The target is the alkyl hydroperoxide reductase AhpD from Streptomyces.

Target sequence: MPADLSARTADAVALLKESPETLNGFLKLSEIFESTTLDPHSRETVILTVAARNQCHLCVDMHEAKMAALGPAPDPERLDAVRTFTLQVLAASGAVGDADLAAFEKAGYTRRNALEVVLGIGTYTVSTFANRLTRAA

Starting minibinder sequence: NPEKEQALRALDFQISLFEFMLKRVSSDNAKKVLKEAIKILKSLKKEVEENDDYDARRIYHKLAMNMKKVEIALKKNGEKDSLEILIYIR

This is the structural model for those sequences.
Amino acid sequence: MPADLSARTADAVALLKESPETLNGFLKLSEIFESTTLDPHSRETVILTVAARNQCHLCVDMHEAKMAALGPAPDPERLDAVRTFTLQVLAASGAVGDADLAAFEKAGYTRRNALEVVLGIGTYTVSTFANRLTRAA
Amino acid sequence: NPEKEQALRALDFQISLFEFMLKRVSSDNAKKVLKEAIKILKSLKKEVEENDDYDARRIYHKLAMNMKKVEIALKKNGEKDSLEILIYIR
């Protein structure tokens, strides 16, 4: 990890703390998302998908480092499915078609996981939009 | 070797984070825990660099345990600013 990624993160947290409620809300949501039934690699895939789509370069750098720290994924093909589903939810504003939901489930995810992807999208929209708004680098 | 590169990247990530936090925490106990964690990580990095047959499962387990130890120490010692950064990254 570049030595400046920790400093960039600290700067982003400080900028977000202009609204302590927004910072605290994000931290609580991220803790709830971490407690979901999605496995850690799937959770990071959702986060990275949102971060890349929202063009938060800091968030991409941060969560790529976190993904590496998890070690190799036991089932990397499932990660393609959750990335695709995350993009489908974003594109349809949640109105995912039956065929797309069925494909997500066929990849080994549950209907509970589909709702947890929605939670992850909401949680990391808060941080990625905030970082873009505050110009966190 | 992609597997070795991933392990070294993971170790470097945690070393850099803990060194950053070590410069910012005020509690002697938090400093002690961070110094111990960094020492362990640097030893594991050397192990990975010098041994093609390192135990990858053990490396990733140690990374996870060190992160949890530091989180607990930051919380117990009132290091609120550093804890916020750690949770944000985690």

Every structure and binding verdict here comes from computation, and none has been measured.

## Position 80

Q: Where does the K80Q mutant land relative to the starting design, our first incumbent?

A: On par, in predicted binding. Neither the binder's Lys80, in helix 4, nor the glutamine replacing it keeps up any contact with the target, so the charge seems dispensable. The incumbent stays.

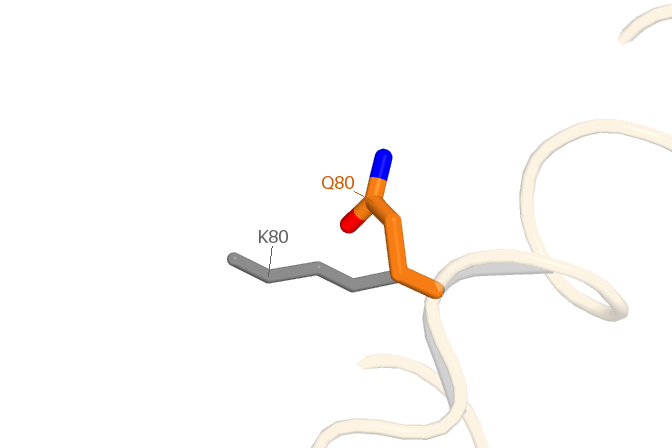
K80Q, with the old side chain in gray and the new in orange; target residues would be blue, but none is near enough to draw. In every panel, a dashed line is a polar contact in that particular model; the text counts only contacts that most of the models share.

## Positions 12, 84 and 90

Q: Does the mutant with D12V, E84Q and R90K bind less well than the incumbent?

A: Yes, it is predicted to bind far less well, and is dropped. In the incumbent, binder Asp12 lies off the interface, Glu84 forms a salt bridge with target Lys17, and the terminal Arg90 hydrogen-bonds through its backbone to target Lys66. Glutamine would forfeit the salt bridge, but the mutant cannot be placed reliably enough to identify a culprit.

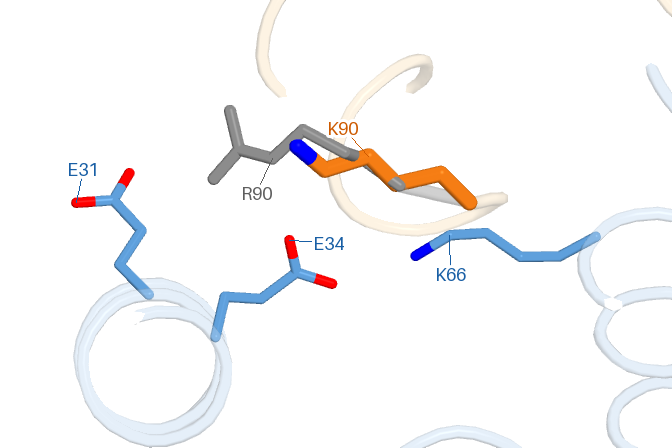
R90K overlaid on the earlier design's pose, near target Glu31, Glu34 and Lys66.

## Position 85

Q: Is I85V a gain-of-affinity substitution?

A: No, predicted affinity is about the same. In binder helix 4, Ile85 rests against target Ala10, while the smaller valine meets both Ala10 and Val13. Binder Arg90 also gains a salt bridge to target Glu31. Either branched side chain appears to suit this nonpolar patch, and the incumbent stays.

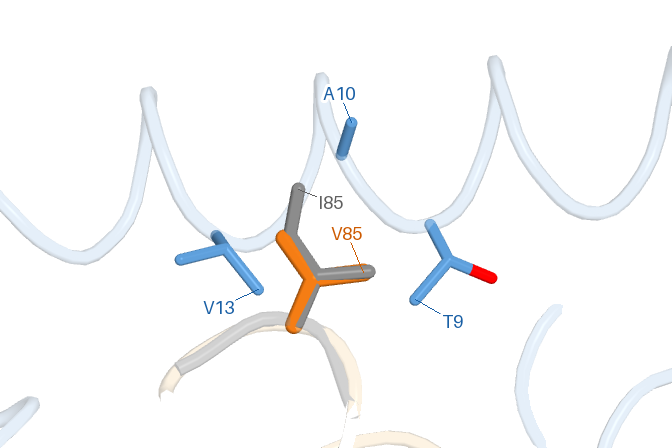
I85V beside target Thr9, Ala10 and Val13.

## Positions 6, 9 and 90

Q: Where does the mutant with Q6I, R9W and R90W land relative to the incumbent?

A: Far below it in the prediction, so it is discarded. Binder Gln6, in helix 1, hydrogen-bonds to the backbone of target Ala68, which an isoleucine side chain cannot do. Tryptophan adds bulk at binder Arg9, which grazes that same alanine, and at Arg90. With no trustworthy pose, these remain only suspects.

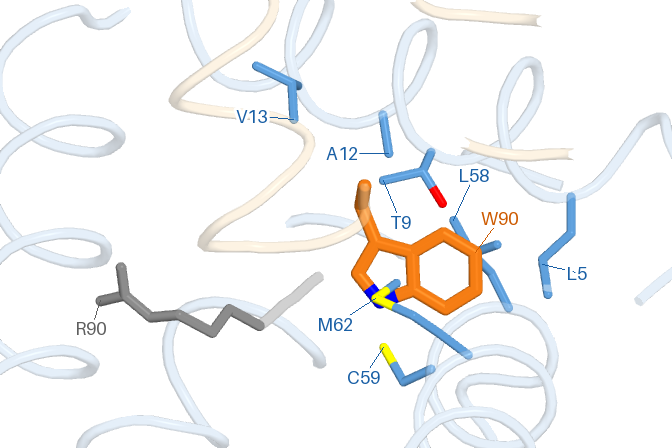
R90W overlaid on the earlier design's pose, with target residues including Thr9, Val13 and Met62.

## Position 9

Q: Does the R9K mutant bind less well than the incumbent?

A: No, it is predicted to bind about as well. Binder Arg9 only brushes target Ala68, and lysine only brushes target Met1. Exchanging one loosely engaged positive side chain for another seems to matter little, even with a new contact between binder Glu84 and target Leu23. The incumbent stays.

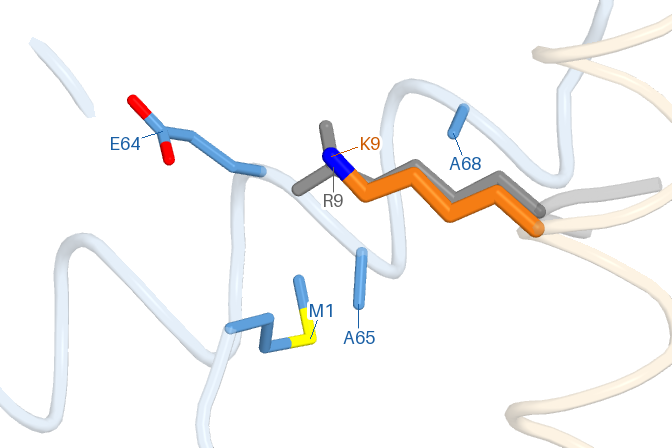
R9K with target Met1, Glu64, Ala65 and Ala68.

## Positions 60, 88 and 89

Q: Do Y60F, Y88R and I89R together bring a gain in affinity?

A: No, predicted affinity falls sharply, and the mutant is rejected. Binder Tyr60, in helix 3, covers target residues Ala69 to Pro72. Binder Tyr88 nestles among target Thr9, Val13, Phe26, Leu27 and Met62 and hydrogen-bonds to Asn131, while binder Ile89 meets target Thr9 and Met62. Putting arginines into such greasy surroundings is probably costly, though no dependable pose emerges to show it.

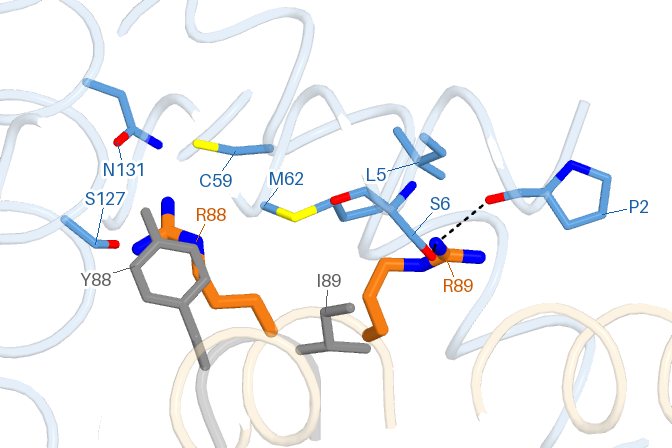
Y88R and I89R, with target residues including Met62, Ser127 and Asn131.

## Positions 14, 16 and 85

Q: Where does the mutant with Q14Y, S16N and I85V land relative to the incumbent?

A: Above it in predicted binding, and it becomes the incumbent. In binder helix 1, tyrosine reaches target Ala69 where Gln14 had no lasting contact. Asn16, like the serine before it, skims target Ser6, and Val85 again meets target Ala10 and Val13. Binder Leu17 also gains a backbone hydrogen bond to target Ser6. Since I85V alone was neutral, the helix 1 changes probably contribute, perhaps through the ring covering Ala69.

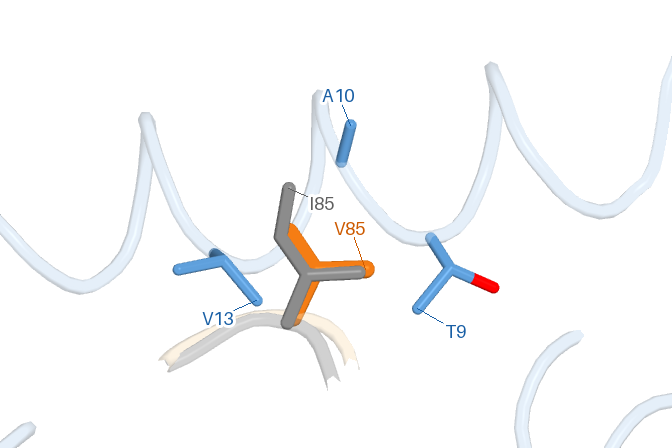
I85V in this mutant, next to target Thr9, Ala10 and Val13.

## Position 10

Q: Does the A10G mutant bind less well than the incumbent?

A: No, it is predicted to bind better, and takes over. Binder Ala10 presses against target Ala68 and Ala69, whereas glycine only skims them and Ala65. Binder Gln6 loses its hydrogen bond to target Ala68 but reaches Pro72, and binder Tyr60 picks up target Leu70. Removing the methyl may let the helices settle differently, but the contacts offer no clear explanation.

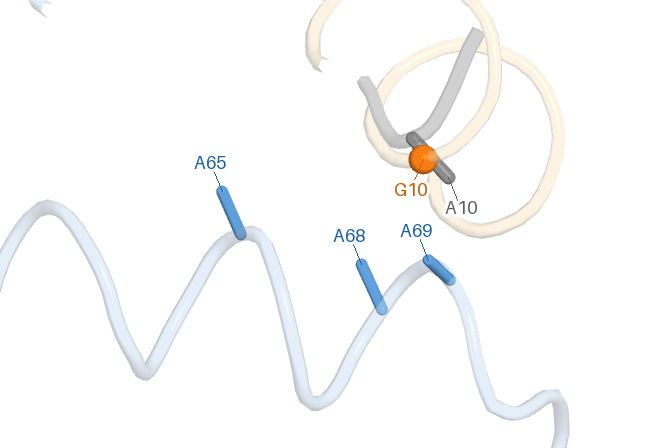
A10G facing target Ala65, Ala68 and Ala69.

## Positions 9, 17 and 84

Q: Do R9M, L17W and E84S together bring a gain in affinity?

A: No, predicted affinity drops steeply, and the incumbent stays. Binder Met9 loses arginine's contact with target Ala68, Trp17 lies against target Ser6 and Thr9 without leucine's backbone hydrogen bond, and Ser84 gives up the salt bridge to target Lys17. The binder also shifts, and its Gln6 leaves target Gly71 and Pro72. Lost charge pairing and added bulk are both plausible causes.

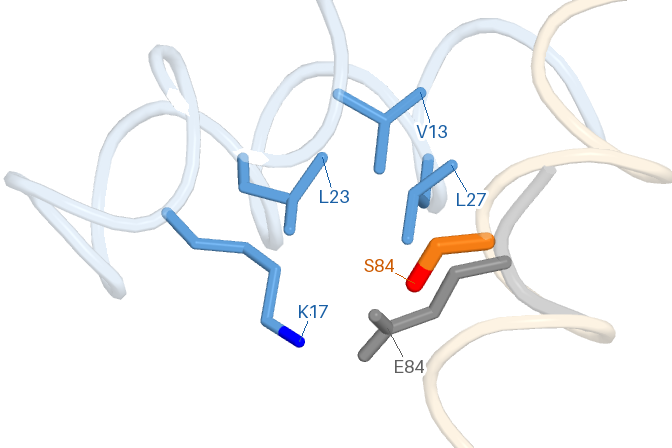
E84S with target Val13, Lys17, Leu23 and Leu27.

## Positions 60, 81 and 90

Q: Where does the mutant with Y60F, D81Y and R90A land relative to the incumbent?

A: Far below it, according to the prediction, so it is set aside. In the incumbent, binder Asp81 pairs with target Lys17 and binder Arg90 with target Glu34. The changes remove both charges, along with the hydroxyl of binder Tyr60. Losing those salt bridges could explain the result, but the mutant's placement is too uncertain to tell.

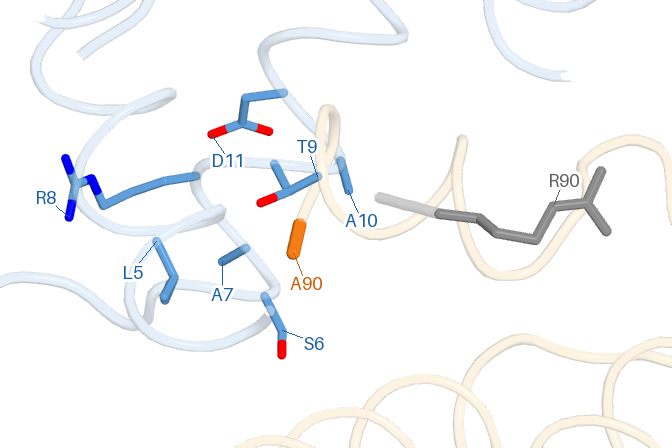
R90A overlaid on the earlier design's pose, with target residues Leu5 through Asp11.

## Positions 14, 16 and 88

Q: Does the mutant with Y14Q, N16S and Y88F bind less well than the incumbent?

A: Yes, far less well in the prediction, and it is dropped. Restoring binder Gln14 loses the contact with target Ala69, though the restored Ser16 hydrogen-bonds to the backbone of target Pro2 and Ala3. Binder Phe88 keeps most of tyrosine's nonpolar neighbors but has no hydroxyl for target Asn131. That bond may matter, although the two reversions could share the blame.

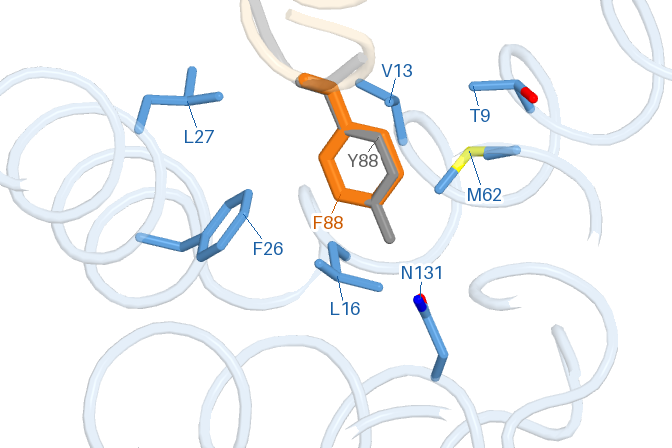
Y88F among target residues including Val13, Phe26, Met62 and Asn131.

## Positions 5, 12 and 17

Q: Do E5R, D12N and L17M together bring a gain in affinity?

A: Yes, predicted affinity improves, making this the incumbent. Binder positions 5 and 12 stay off the interface. Binder Met17 keeps leucine's backbone hydrogen bond to target Ser6 and adds packing against Ser6 and Thr9, perhaps because a flexible chain fits there easily. Binder Arg9 gains a salt bridge to target Glu64, while Gln6 loses target Gly71 and Pro72. The binder also becomes less negative, so methionine cannot take sole credit.

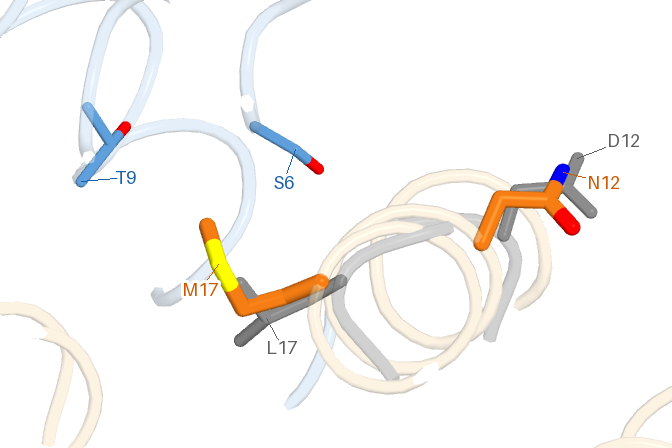
L17M and D12N, with target Ser6 and Thr9.

## Positions 9, 63 and 87

Q: Where does the mutant with R9L, L63I and I87L land relative to the incumbent?

A: Above it in predicted binding, so all three changes carry forward. Binder Leu9 gives up arginine's salt bridge to target Glu64 and lies against Ala65 and Ala68, a natural match for a nonpolar side chain. Binder Ile63 still grazes target Ala69, Leu87 still meets target Leu27, and Phe13 gains target Lys66. Position 9 changes its contacts most, but its effect is not isolated.

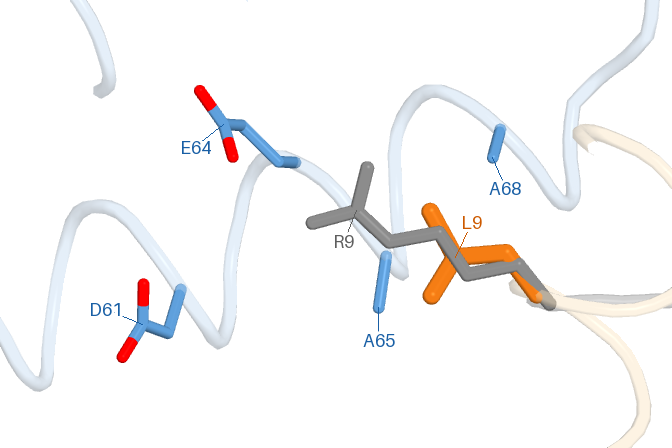
R9L beside target Asp61, Glu64, Ala65 and Ala68.

## Positions 60, 87 and 88

Q: Does the mutant with Y60F, L87M and Y88W bind less well than the incumbent?

A: Yes, it is expected to bind much less well, and is rejected. Tryptophan may be too large for binder Tyr88's place among target Val13, Phe26 and Met62, but there is no credible pose to inspect. Binder Leu87, against target Leu27, and Tyr60, against target Ala69 and Leu70, change too. Every mutant carrying Y60F has fared badly, though always with other changes present.

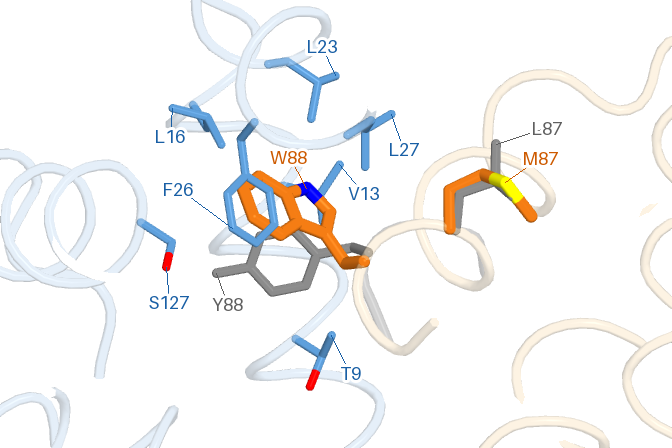
Y88W and L87M overlaid on the earlier design's pose, near target residues including Val13, Phe26 and Leu27.

## Position 87

Q: Is L87A a gain-of-affinity substitution?

A: No, it reduces predicted affinity, and the incumbent stays. Binder residue 87 touches target Leu27 as either leucine or alanine. A lone methyl presumably buries less of that hydrophobic neighbor, so the contact survives but is worth less.

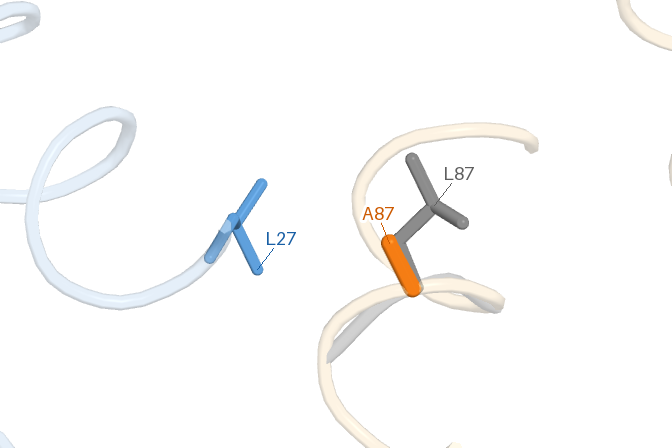
L87A next to target Leu27.

## Positions 14, 56 and 81

Q: Where does the mutant with Y14L, A56P and D81Q land relative to the incumbent?

A: Far below it in the prediction, and it is discarded. Binder Leu14 loses tyrosine's contact with target Ala69, and Gln81 loses aspartate's salt bridge to target Lys17. Binder Pro56 meets target Pro72 more fully than alanine did, but proline may strain helix 3, whose Tyr60 also leaves target Ala69. Any of the three changes could contribute.

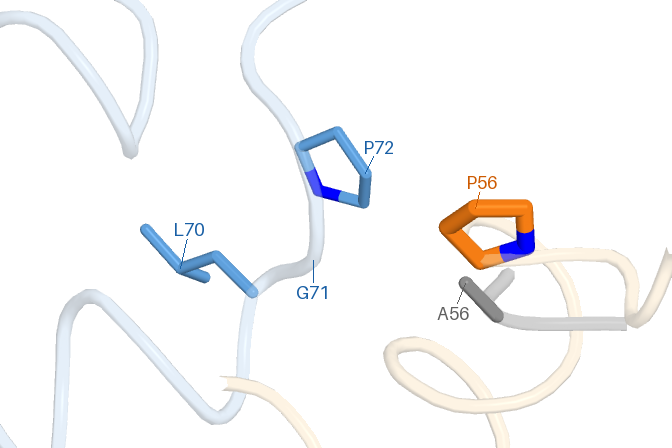
A56P near target Leu70, Gly71 and Pro72.

## Position 88

Q: Does the Y88H mutant bind less well than the incumbent?

A: Yes, far less well by prediction, so binder Tyr88 stays. Histidine still touches target Val13, Phe26 and Met62, but loses Thr9 and the hydrogen bond to Asn131. Binder Phe13 also loses target Met62 and Lys66. The shorter, more polar ring apparently cannot both fill the site and reach Asn131.

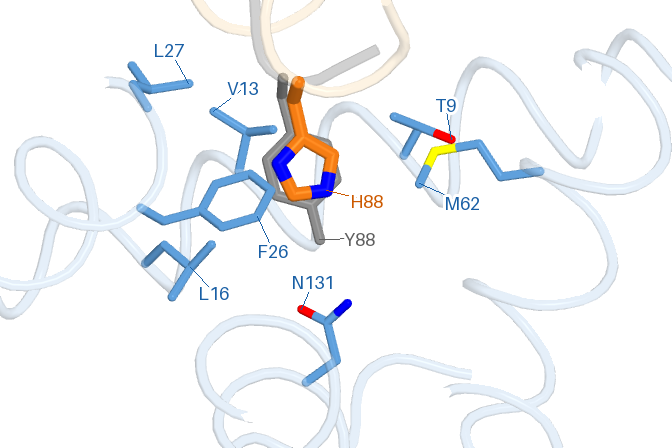
Y88H among target residues including Thr9, Phe26, Met62 and Asn131.

## What the target wants

The best design is the incumbent established by R9L, L63I and I87L, which also carries E5R, A10G, D12N, Q14Y, S16N, L17M and I85V. Its modelled interface is confident, and it is predicted to bind far better than the start.

Its sequence: NPEKRQALLGLNFYINMFEFMLKRVSSDNAKKVLKEAIKILKSLKKEVEENDDYDARRIYHKIAMNMKKVEIALKKNGEKDSLEVLLYIR

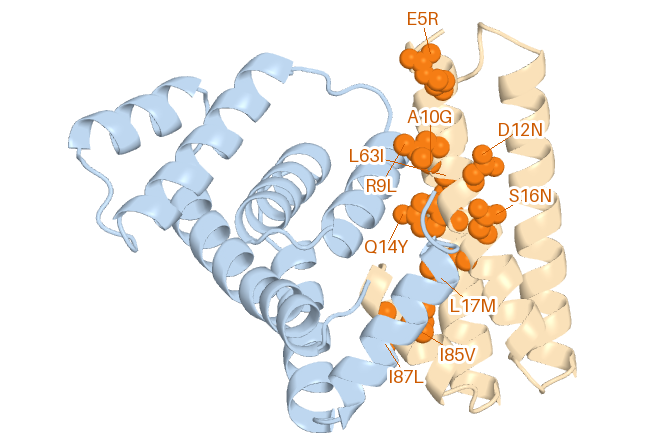
The final complex, with the target pale blue, the binder pale orange and side chains that differ from the start as orange spheres.

Above all, the predictions favor tyrosine at binder position 88, its ring among target Thr9, Val13, Phe26 and Met62 and its hydroxyl reaching Asn131. Around it they favor medium-sized hydrophobic side chains: valine or isoleucine at 85, leucine at 87 and isoleucine at 89.

On binder helix 1, the favored combination is Leu9, Gly10 and Tyr14 against target Ala65, Ala68 and Ala69, with Met17 against target Ser6 and Thr9. Binder Phe13 and Phe20 add aromatic packing but were never varied, and Tyr60 covers target Ala69 and Leu70.

The predictions also favor keeping binder Asp81 and Glu84 opposite target Lys17, and Arg90 opposite target Glu31 and Glu34, although none was changed alone. They count most directly against shrinking binder residue 87 to alanine or putting histidine at 88. More tentatively, they argue against any other replacement of Tyr88, removing the salt-bridging charges at 81, 84 and 90, or crowding the interface with tryptophan.